Student: This nanobody covers a surface of arginine-rich helices and a tryptophan-bearing loop. Its target is a recombinase domain-containing protein from Alteromonadales, possibly just one domain of it.

Target: MNRKEQLTQHQQVLEAIKKIVKNYGRCSPPSYKQAAAALNAQQAKTTWGNEWTPQRLLRFLQRRGYSGLHGVQAELNGRPKKLR

Starting nanobody: QVQLVESGGGLVQTGGSLRLSCAASGRNIIIYEMGWFRQAPGKEREFVSSIEWDDGDTFYANSVKGRFTISRDNAKNTVYLQMNSLKAEDTAVYYCAAEIIDLSDSYSSVPELYWGQGTQVTVSS

Folding the sequences together gives this model.
């Protein structure tokens, strides 16, 4: 898989996470267990080609500059994606 | 530029052992995770094992649990795969992979997967 394909795949996963968080509501994000299960139901795969777990989801988000699912929700609500 | 250099492949009899090594090199890199994939003739490339660089958490494909052990040496930027109780179905080209940010690459802003060239492991009866 070349660099362009990898970047596209990562962006598609990130967009899927944003949709899961958006559909859950504005007050709180889903749990990591709920979000990982939703990604797995869509047959989305991790960078390493594995199923999502809560730990893998948290790591994926943090490596992309989010504090976590709360950071994704914050960004969707127009706030900084890293909460201090 | 990031390079992954594998070693330790070869020919071994069923029940034997091999140890693979992979060293990541590059100017100004951050390693997040390193691990191994394999591809047998006529099959798709499959995940074997990985290790988180920071906390050392390990992950294994079900087909290798209990037989393979992944480990790391952070000081050497090196990951190891100890393969015991080898079977014919373990015959494949083994690829080192690493999730890395290359700080010397202005286009690298998130971790990306880098690949080694592969090393052949052949298990004969």
């Amino acid at each position: 898989m070349n660099r362009k394909e990898q970047l596209t795949q990562h962006q598609q996963v990130l967009e899927a996470i944003k949709k899961i968080v958006k559909n859950y509501g504005r007050c709180s994000p889903p749990s990591y267990k709920q979000a990982a299960a939703a990604l797995n139901a869509q047959q989305a795969k991790t960078t390493w080609g594995n199923e999502w777990t809560p730990q893998r989801l948290l790591r994926f988000l943090q490596r992309r500059g989010y504090s976590g699912l709360h950071g994704v929700q914050a960004e969707l609500n127009g706030r900084p994606k890293k909460l201090r | 530029q990031v390079q992954l250099v594998e070693s330790g492949g070869g020919l071994v009899q069923t029940g034997g052992s091999l140890r693979l090594s992979c060293a990541a090199s590059g100017r100004n890199i951050i390693i997040y995770e390193m691990g191994w994939f394999r591809q047998a003739p006529g099959k798709e490339r499959e995940f074997v094992s990985s290790i988180e660089w920071d906390d050392g958490d390990t992950f294994y494909a079900n087909s290798v649990k209990g037989r393979f052990t992944i480990s790391r040496d952070n000081a050497k930027n090196t990951v190891y795969l100890q393969m015991n109780s080898l079977k014919a179905e373990d015959t494949a080209v083994y690829y080192c992979a690493a999730e890395i940010i290359d700080l010397s690459d202005s286009y690298s802003s998130v971790p990306e997967l880098y690949w080694g060239q592969g090393t052949q492991v052949t298990v004969s009866s």

How do they meet?

Tutor: The structures and binding effects here all come from computation, with nothing measured. Numbering runs sequentially along each chain, with no antibody scheme. The target's Trp48 lies against the binder's framework residues Phe37 and Phe47 and parts of all three CDR loops. Acidic binder residues pair with the target's Arg3, Arg59 and Arg63. This design is our first parent, and any variant that does better replaces it.

Student: Does predicted binding go up, go down or stay flat with Y107S/L113I?

Tutor: Down. In the parent, the backbone of CDR3's Tyr107 hydrogen-bonds to the target's Arg3. Leu113 makes a backbone hydrogen bond to the target's Gln6 and rests on Thr47 and Trp48. The variant has no reliable pose, so neither swap can be singled out.

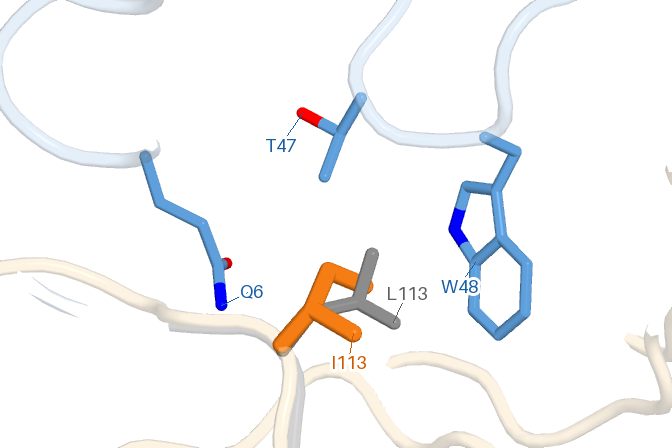
L113I beside the target's Gln6, Thr47 and Trp48, with the old side chain gray, the new one orange and target residues blue. The close-ups each come from a single predicted structure, whose polar contacts are dashed; only those that persist from model to model count as bonds in the text.

Student: Is Y32F/E33K/L113I a predicted gain, a loss or neutral?

Tutor: A large loss. In CDR1, Tyr32 leans on the target's Arg63, while Glu33 forms a salt bridge with that arginine and hydrogen-bonds to Trp48. The swaps remove a hydroxyl, reverse a charge and reshape residue 113, but without a dependable pose the cause is unclear.

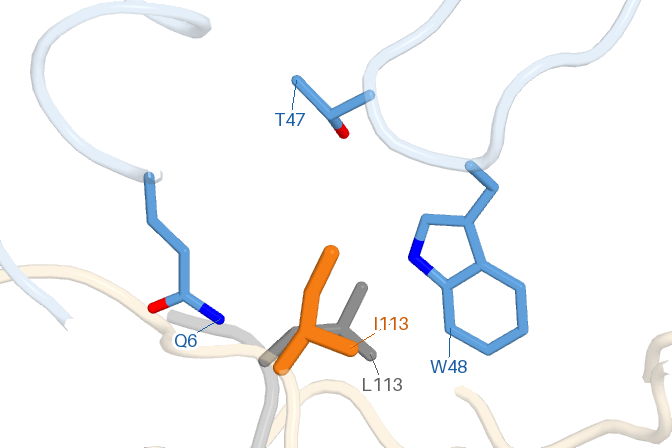
L113I with the target's Gln6, Thr47 and Trp48.

Student: If we make S50G/E52D, do we expect to lose affinity?

Tutor: Yes, predicted affinity falls sharply, and the binder cannot be placed with confidence. In CDR2, Ser50 touches the target's Trp48, and Glu52 pairs with both Arg59 and Arg63. Glycine offers no side chain, and the shorter aspartate may not reach both arginines.

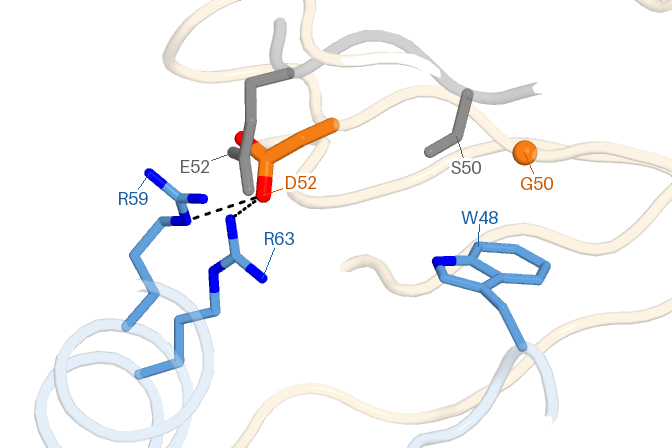
S50G and E52D near the target's Trp48, Arg59 and Arg63.

Student: Which way does E33K/L113I move predicted binding?

Tutor: Up, making it the new parent. Lys33 gives up glutamate's salt bridge and hydrogen bond but still lies against the target's Trp48, where lysine's long carbon chain may suit the ring. Ile113 keeps leucine's contacts and adds packing against Gln6. Either swap could be responsible. Only Y32F separates this from Y32F/E33K/L113I, so that swap is costly in this setting.

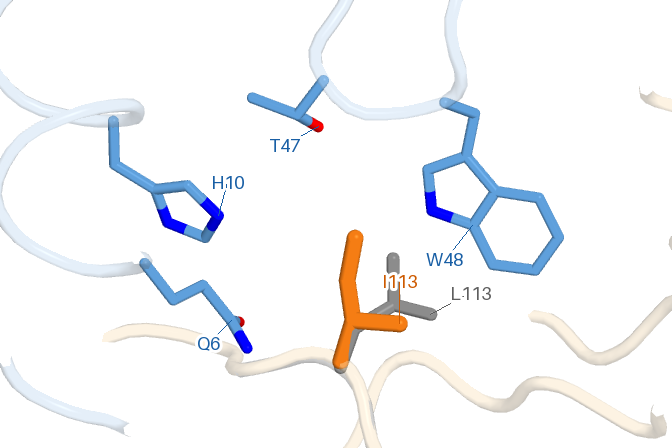
L113I among the target's Gln6, His10, Thr47 and Trp48.

Student: How would you label G35N/S50N/I113S?

Tutor: A large predicted loss, with no trustworthy pose. The binder's Gly35 grazes the target's Trp48, and Ser50 sits against it. Two asparagines may crowd the ring, while serine at 113 removes most of a hydrophobic side chain on which it rests.

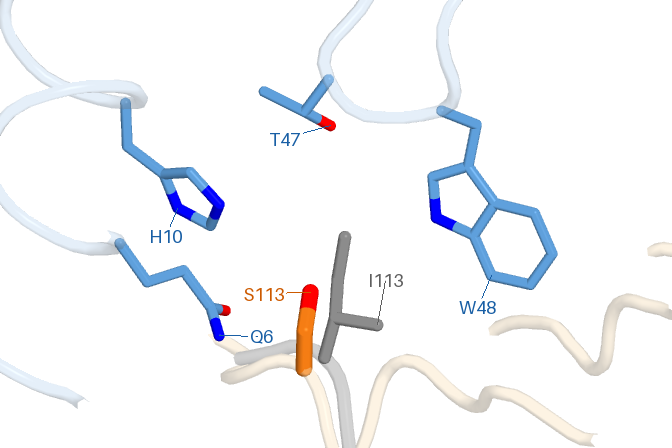
I113S overlaid on the parent's pose, with the target's Gln6, His10, Thr47 and Trp48.

Student: Does Y32N/A98V cost affinity?

Tutor: Yes, a great deal in the prediction, and the pose becomes uncertain. Asparagine removes the aromatic face that Tyr32 offers the target's Arg63. Valine adds bulk at CDR3's Ala98, which only brushes Trp48. Either could be the trouble.

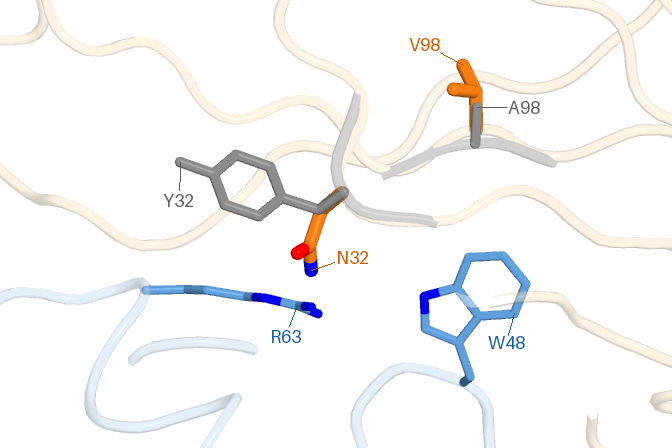
Y32N and A98V overlaid on the parent's pose, near the target's Trp48 and Arg63.

Student: Up, down or flat for S50Q/I113L?

Tutor: Far down in predicted binding, with no convincing placement. Glutamine may be too large for Ser50's spot against the target's Trp48. Returning to leucine at 113 may also give up the added packing on Gln6.

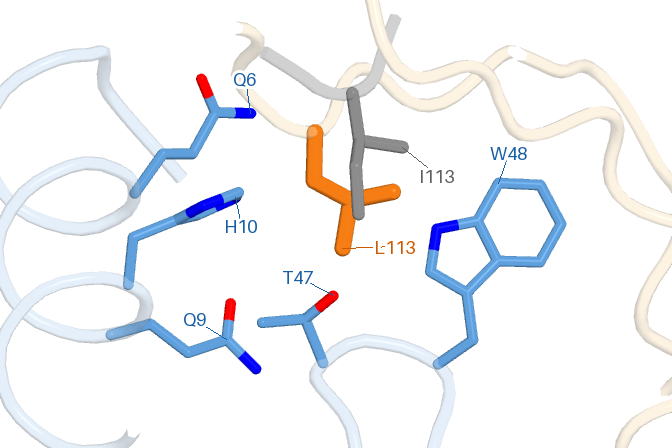
I113L with the target's Gln6, Gln9, His10, Thr47 and Trp48.

Student: Gain, loss or neutral for S104D/I113D?

Tutor: A heavy predicted loss, again without a settled pose. CDR3's Ser104 has no lasting target contact, whereas Ile113 fits against the target's Gln6, Thr47 and Trp48. A charge in that snug position is the likelier problem, though this pair cannot prove it.

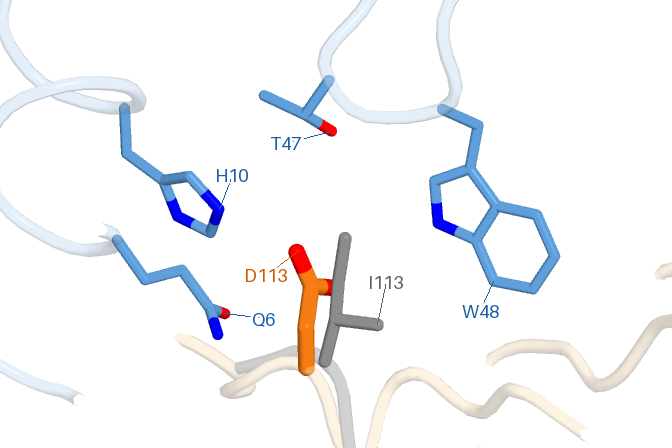
I113D overlaid on the parent's pose, with the target's Gln6, His10, Thr47 and Trp48.

Student: Would we lose affinity with L103I/I113D?

Tutor: Yes, the predicted drop is large. Residue 103 makes no steady contact in either form. Asp113 keeps the backbone bond to the target's Gln6 and gains hydrogen bonds to His10 and Trp48, but stops packing on Thr47. The binder's Asp105 also loses its salt bridge to Arg3. New polar bonds apparently fail to make up for what is lost.

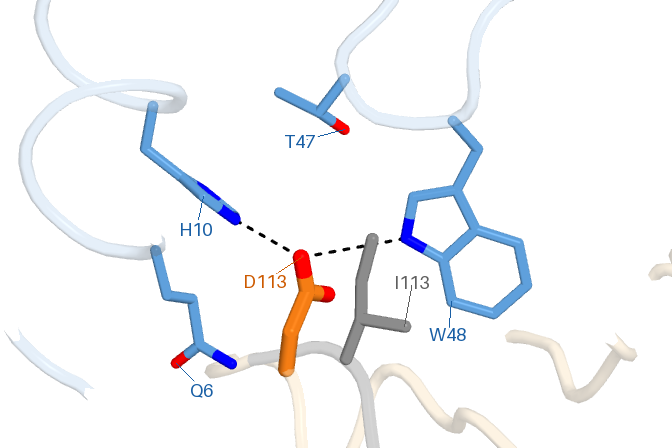
I113D among the target's Gln6, His10, Thr47 and Trp48.

Student: Where does D57F/E99P take predicted binding?

Tutor: Steeply down, leaving no credible pose. Both swaps remove an acid from a salt bridge: CDR2's Asp57 pairs with the target's Arg59, and CDR3's Glu99 with Arg63. Proline also restricts the backbone and could distort the base of CDR3.

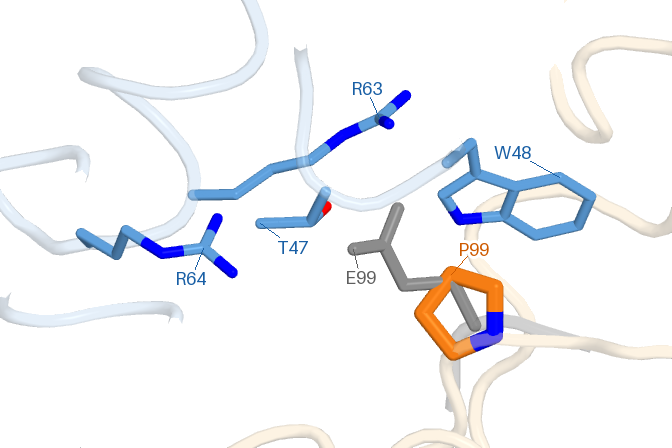
E99P overlaid on the parent's pose, near the target's Thr47, Trp48, Arg63 and Arg64.

Student: What label does S108A/I113L get?

Tutor: A large predicted loss, with the binder's position unresolved. CDR3's Ser108 hardly meets the target's Arg3, so suspicion falls on residue 113. Isoleucine branches closer to the backbone than leucine and may fit better against Gln6 in this parent.

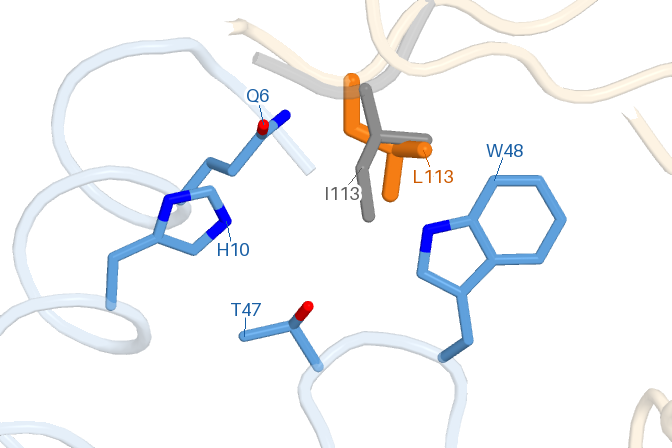
I113L overlaid on the parent's pose, with the target's Gln6, His10, Thr47 and Trp48.

Student: If we make Y107W/V110D, does affinity suffer?

Tutor: Yes, severely by prediction, and no firm pose emerges. In this parent Tyr107 only skims the target's Arg3, while Val110 packs against Arg64. An acid beside arginine sounds attractive, but arginine also has a carbon stem that valine may suit better. The bulkier tryptophan could equally be at fault.

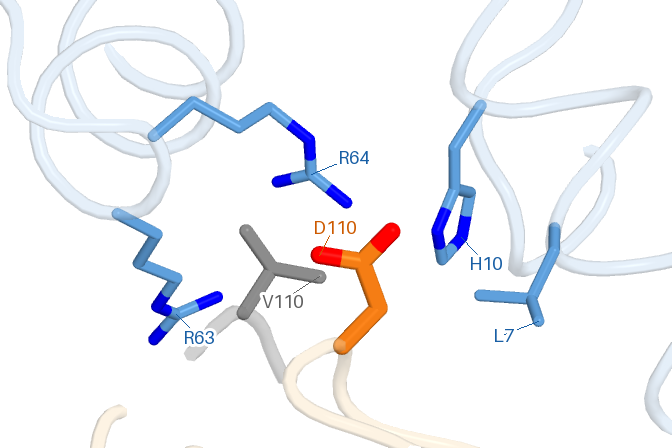
V110D near the target's Leu7, His10, Arg63 and Arg64.

Student: Does predicted binding rise, fall or hold with D57F/D105T?

Tutor: It falls a long way, and the pose is unreliable. The binder's Asp57 pairs with the target's Arg59, and Asp105 with Arg3. Neutral replacements cannot form those salt bridges, which probably weakens two separate parts of the interface.

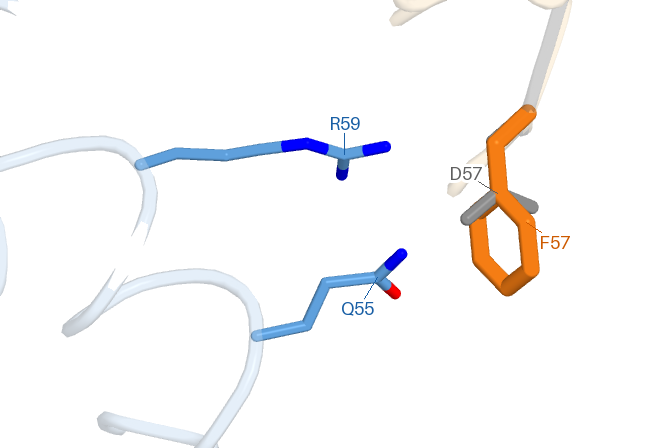
D57F overlaid on the parent's pose, beside the target's Gln55 and Arg59.

Student: Is Y32E/E52D/I113Y a gain, a loss or neutral?

Tutor: A major predicted loss, with no clear placement. It removes the ring lying on the target's Arg63, shortens the acid linking Arg59 and Arg63, and puts a bulky ring where Ile113 meets Trp48. Their separate effects cannot be untangled.

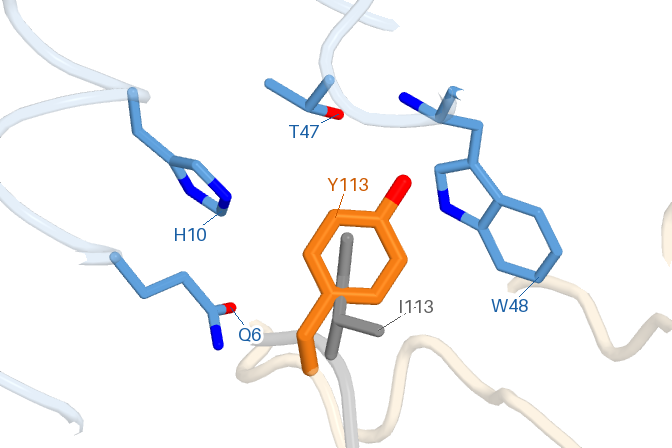
I113Y overlaid on the parent's pose, with the target's Gln6, His10, Thr47 and Trp48.

Student: Do we give up affinity with Y32M/G35D/S50T?

Tutor: Yes, predicted affinity drops steeply, and the pose is in doubt. Methionine lacks Tyr32's flat face for the target's Arg63. Aspartate at 35 and threonine at 50 both add bulk beside Trp48, and the aspartate may bury a charge as well.

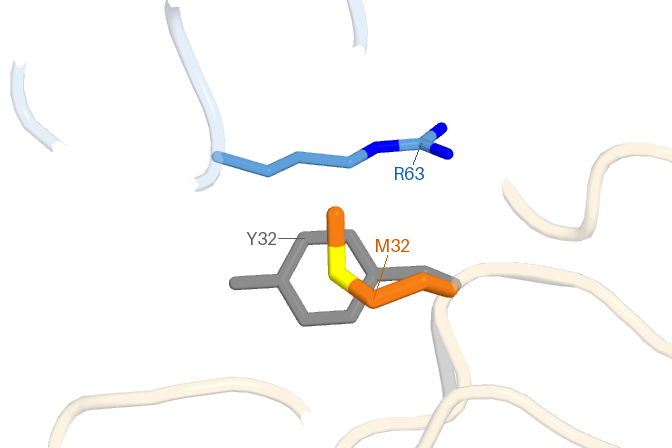
Y32M overlaid on the parent's pose, beside the target's Arg63.

Student: Is predicted binding up, down or flat for F59L/S108A?

Tutor: Up, and both swaps carry forward. CDR2's Phe59 only grazes the target's Arg56 and Arg59 in the parent, whereas Leu59 settles against Asn50 and Arg56. Ala108 remains marginal to Arg3, and the binder's Glu99 loses its salt bridge to Arg63. The better fit of leucine is the likelier explanation, though it is not isolated.

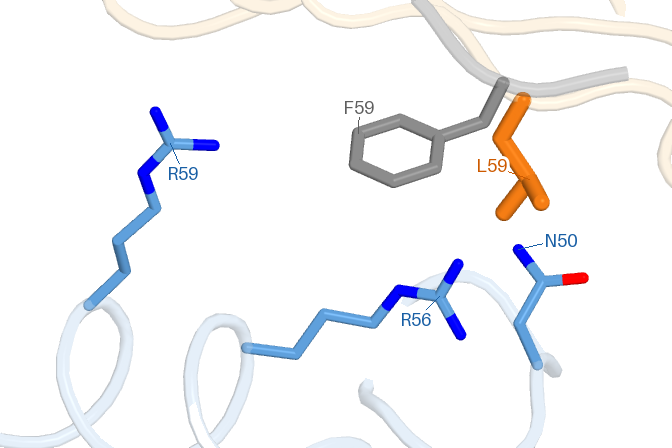
F59L among the target's Asn50, Arg56 and Arg59.

Student: How should I classify N28S/Y32F/S106P?

Tutor: As a large predicted loss, which the contacts do not explain. Phe32 lies on the target's Arg63 just as tyrosine does, and binder positions 28 and 106 have no steady contact before or after. Proline might alter the shape of CDR3, but that is a guess.

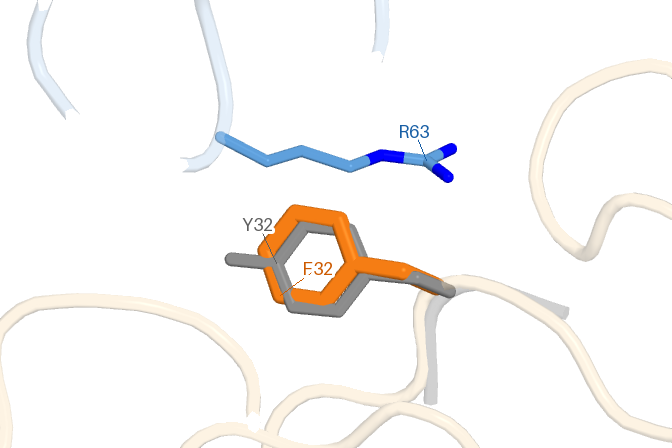
Y32F beside the target's Arg63.

Student: If we make Y32F/I101R/Y107S, do we lose affinity?

Tutor: No, we are predicted to gain it, and this becomes the parent. Tyr107 has no steady contact by now, but Ser107 hydrogen-bonds to the target's Arg3, including through the backbone. The small side chain may let the loop approach more closely. Phe32 stays on Arg63, residue 101 makes no lasting contact in either form, and the binder's Glu99 gains packing on Trp48. Y32F and Y107S both appear in earlier losses, so their value seems to depend on the surrounding sequence.

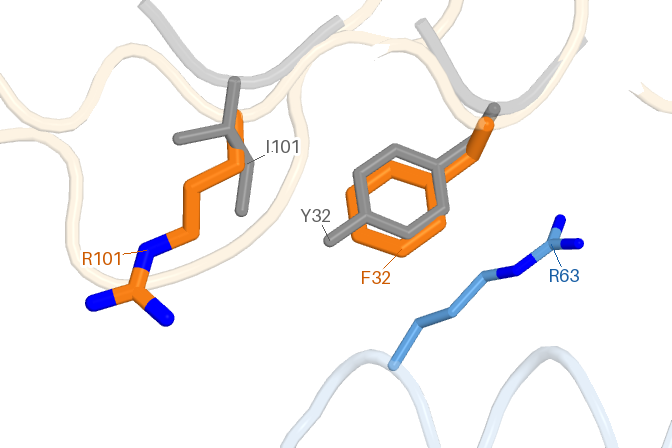
Y32F and I101R, shown with the target's Arg63.

Student: Which way does E52V/D55N/S107G send predicted binding?

Tutor: Far down, with no secure pose. Valine and asparagine remove the charges that pair Glu52 with the target's Arg59 and Arg63, and Asp55 with Arg59. Glycine drops the serine hydroxyl near Arg3. All three plausibly contribute.

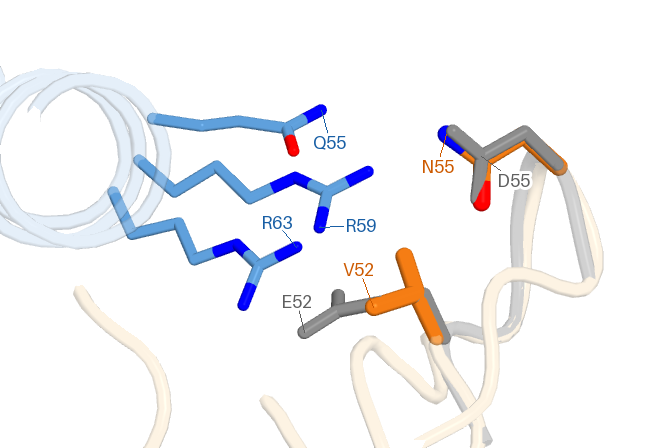
E52V and D55N overlaid on the parent's pose, near the target's Gln55, Arg59 and Arg63.

Student: Which design comes out best overall?

Tutor: The one carrying Y32F/E33K/F59L/I101R/Y107S/S108A/L113I. It has a confident modelled interface and is predicted to bind far better than the start.

Its sequence: QVQLVESGGGLVQTGGSLRLSCAASGRNIIIFKMGWFRQAPGKEREFVSSIEWDDGDTLYANSVKGRFTISRDNAKNTVYLQMNSLKAEDTAVYYCAAEIRDLSDSSASVPEIYWGQGTQVTVSS

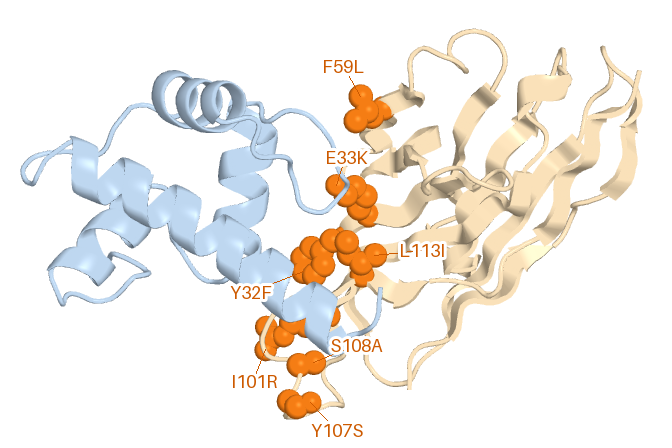
The final complex, with the target pale blue, the binder pale orange and side chains that differ from the start as orange spheres.

Student: What does this target want from a binder?

Tutor: The predictions favor a close-fitting pocket for the target's Trp48, built from the binder's Lys33, Phe37, Phe47, Ser50, Ala97, Glu99 and Ile113. Keep Gly35 and Ser50 small and unchanged. Isoleucine is the favored residue at 113, where it also meets the target's Gln6 and Thr47.

They also favor acids facing the target's arginines: Glu52, Asp54, Asp55 and Asp57 around Arg59, with Glu52 reaching Arg63 too, and Asp105 and Glu112 at Arg3, joined by hydrogen bonds from Ser107. Elsewhere the arginines take nonpolar partners, with a ring at 32 and Pro111 against Arg63, Val110 against Arg64, and Leu59 against Arg56.

They argue against crowding the tryptophan, putting a polar residue at 113, or shortening or neutralizing the acids at Arg59. Since the swaps come in combinations, these preferences are inferences, and a swap that suits one parent may not suit another.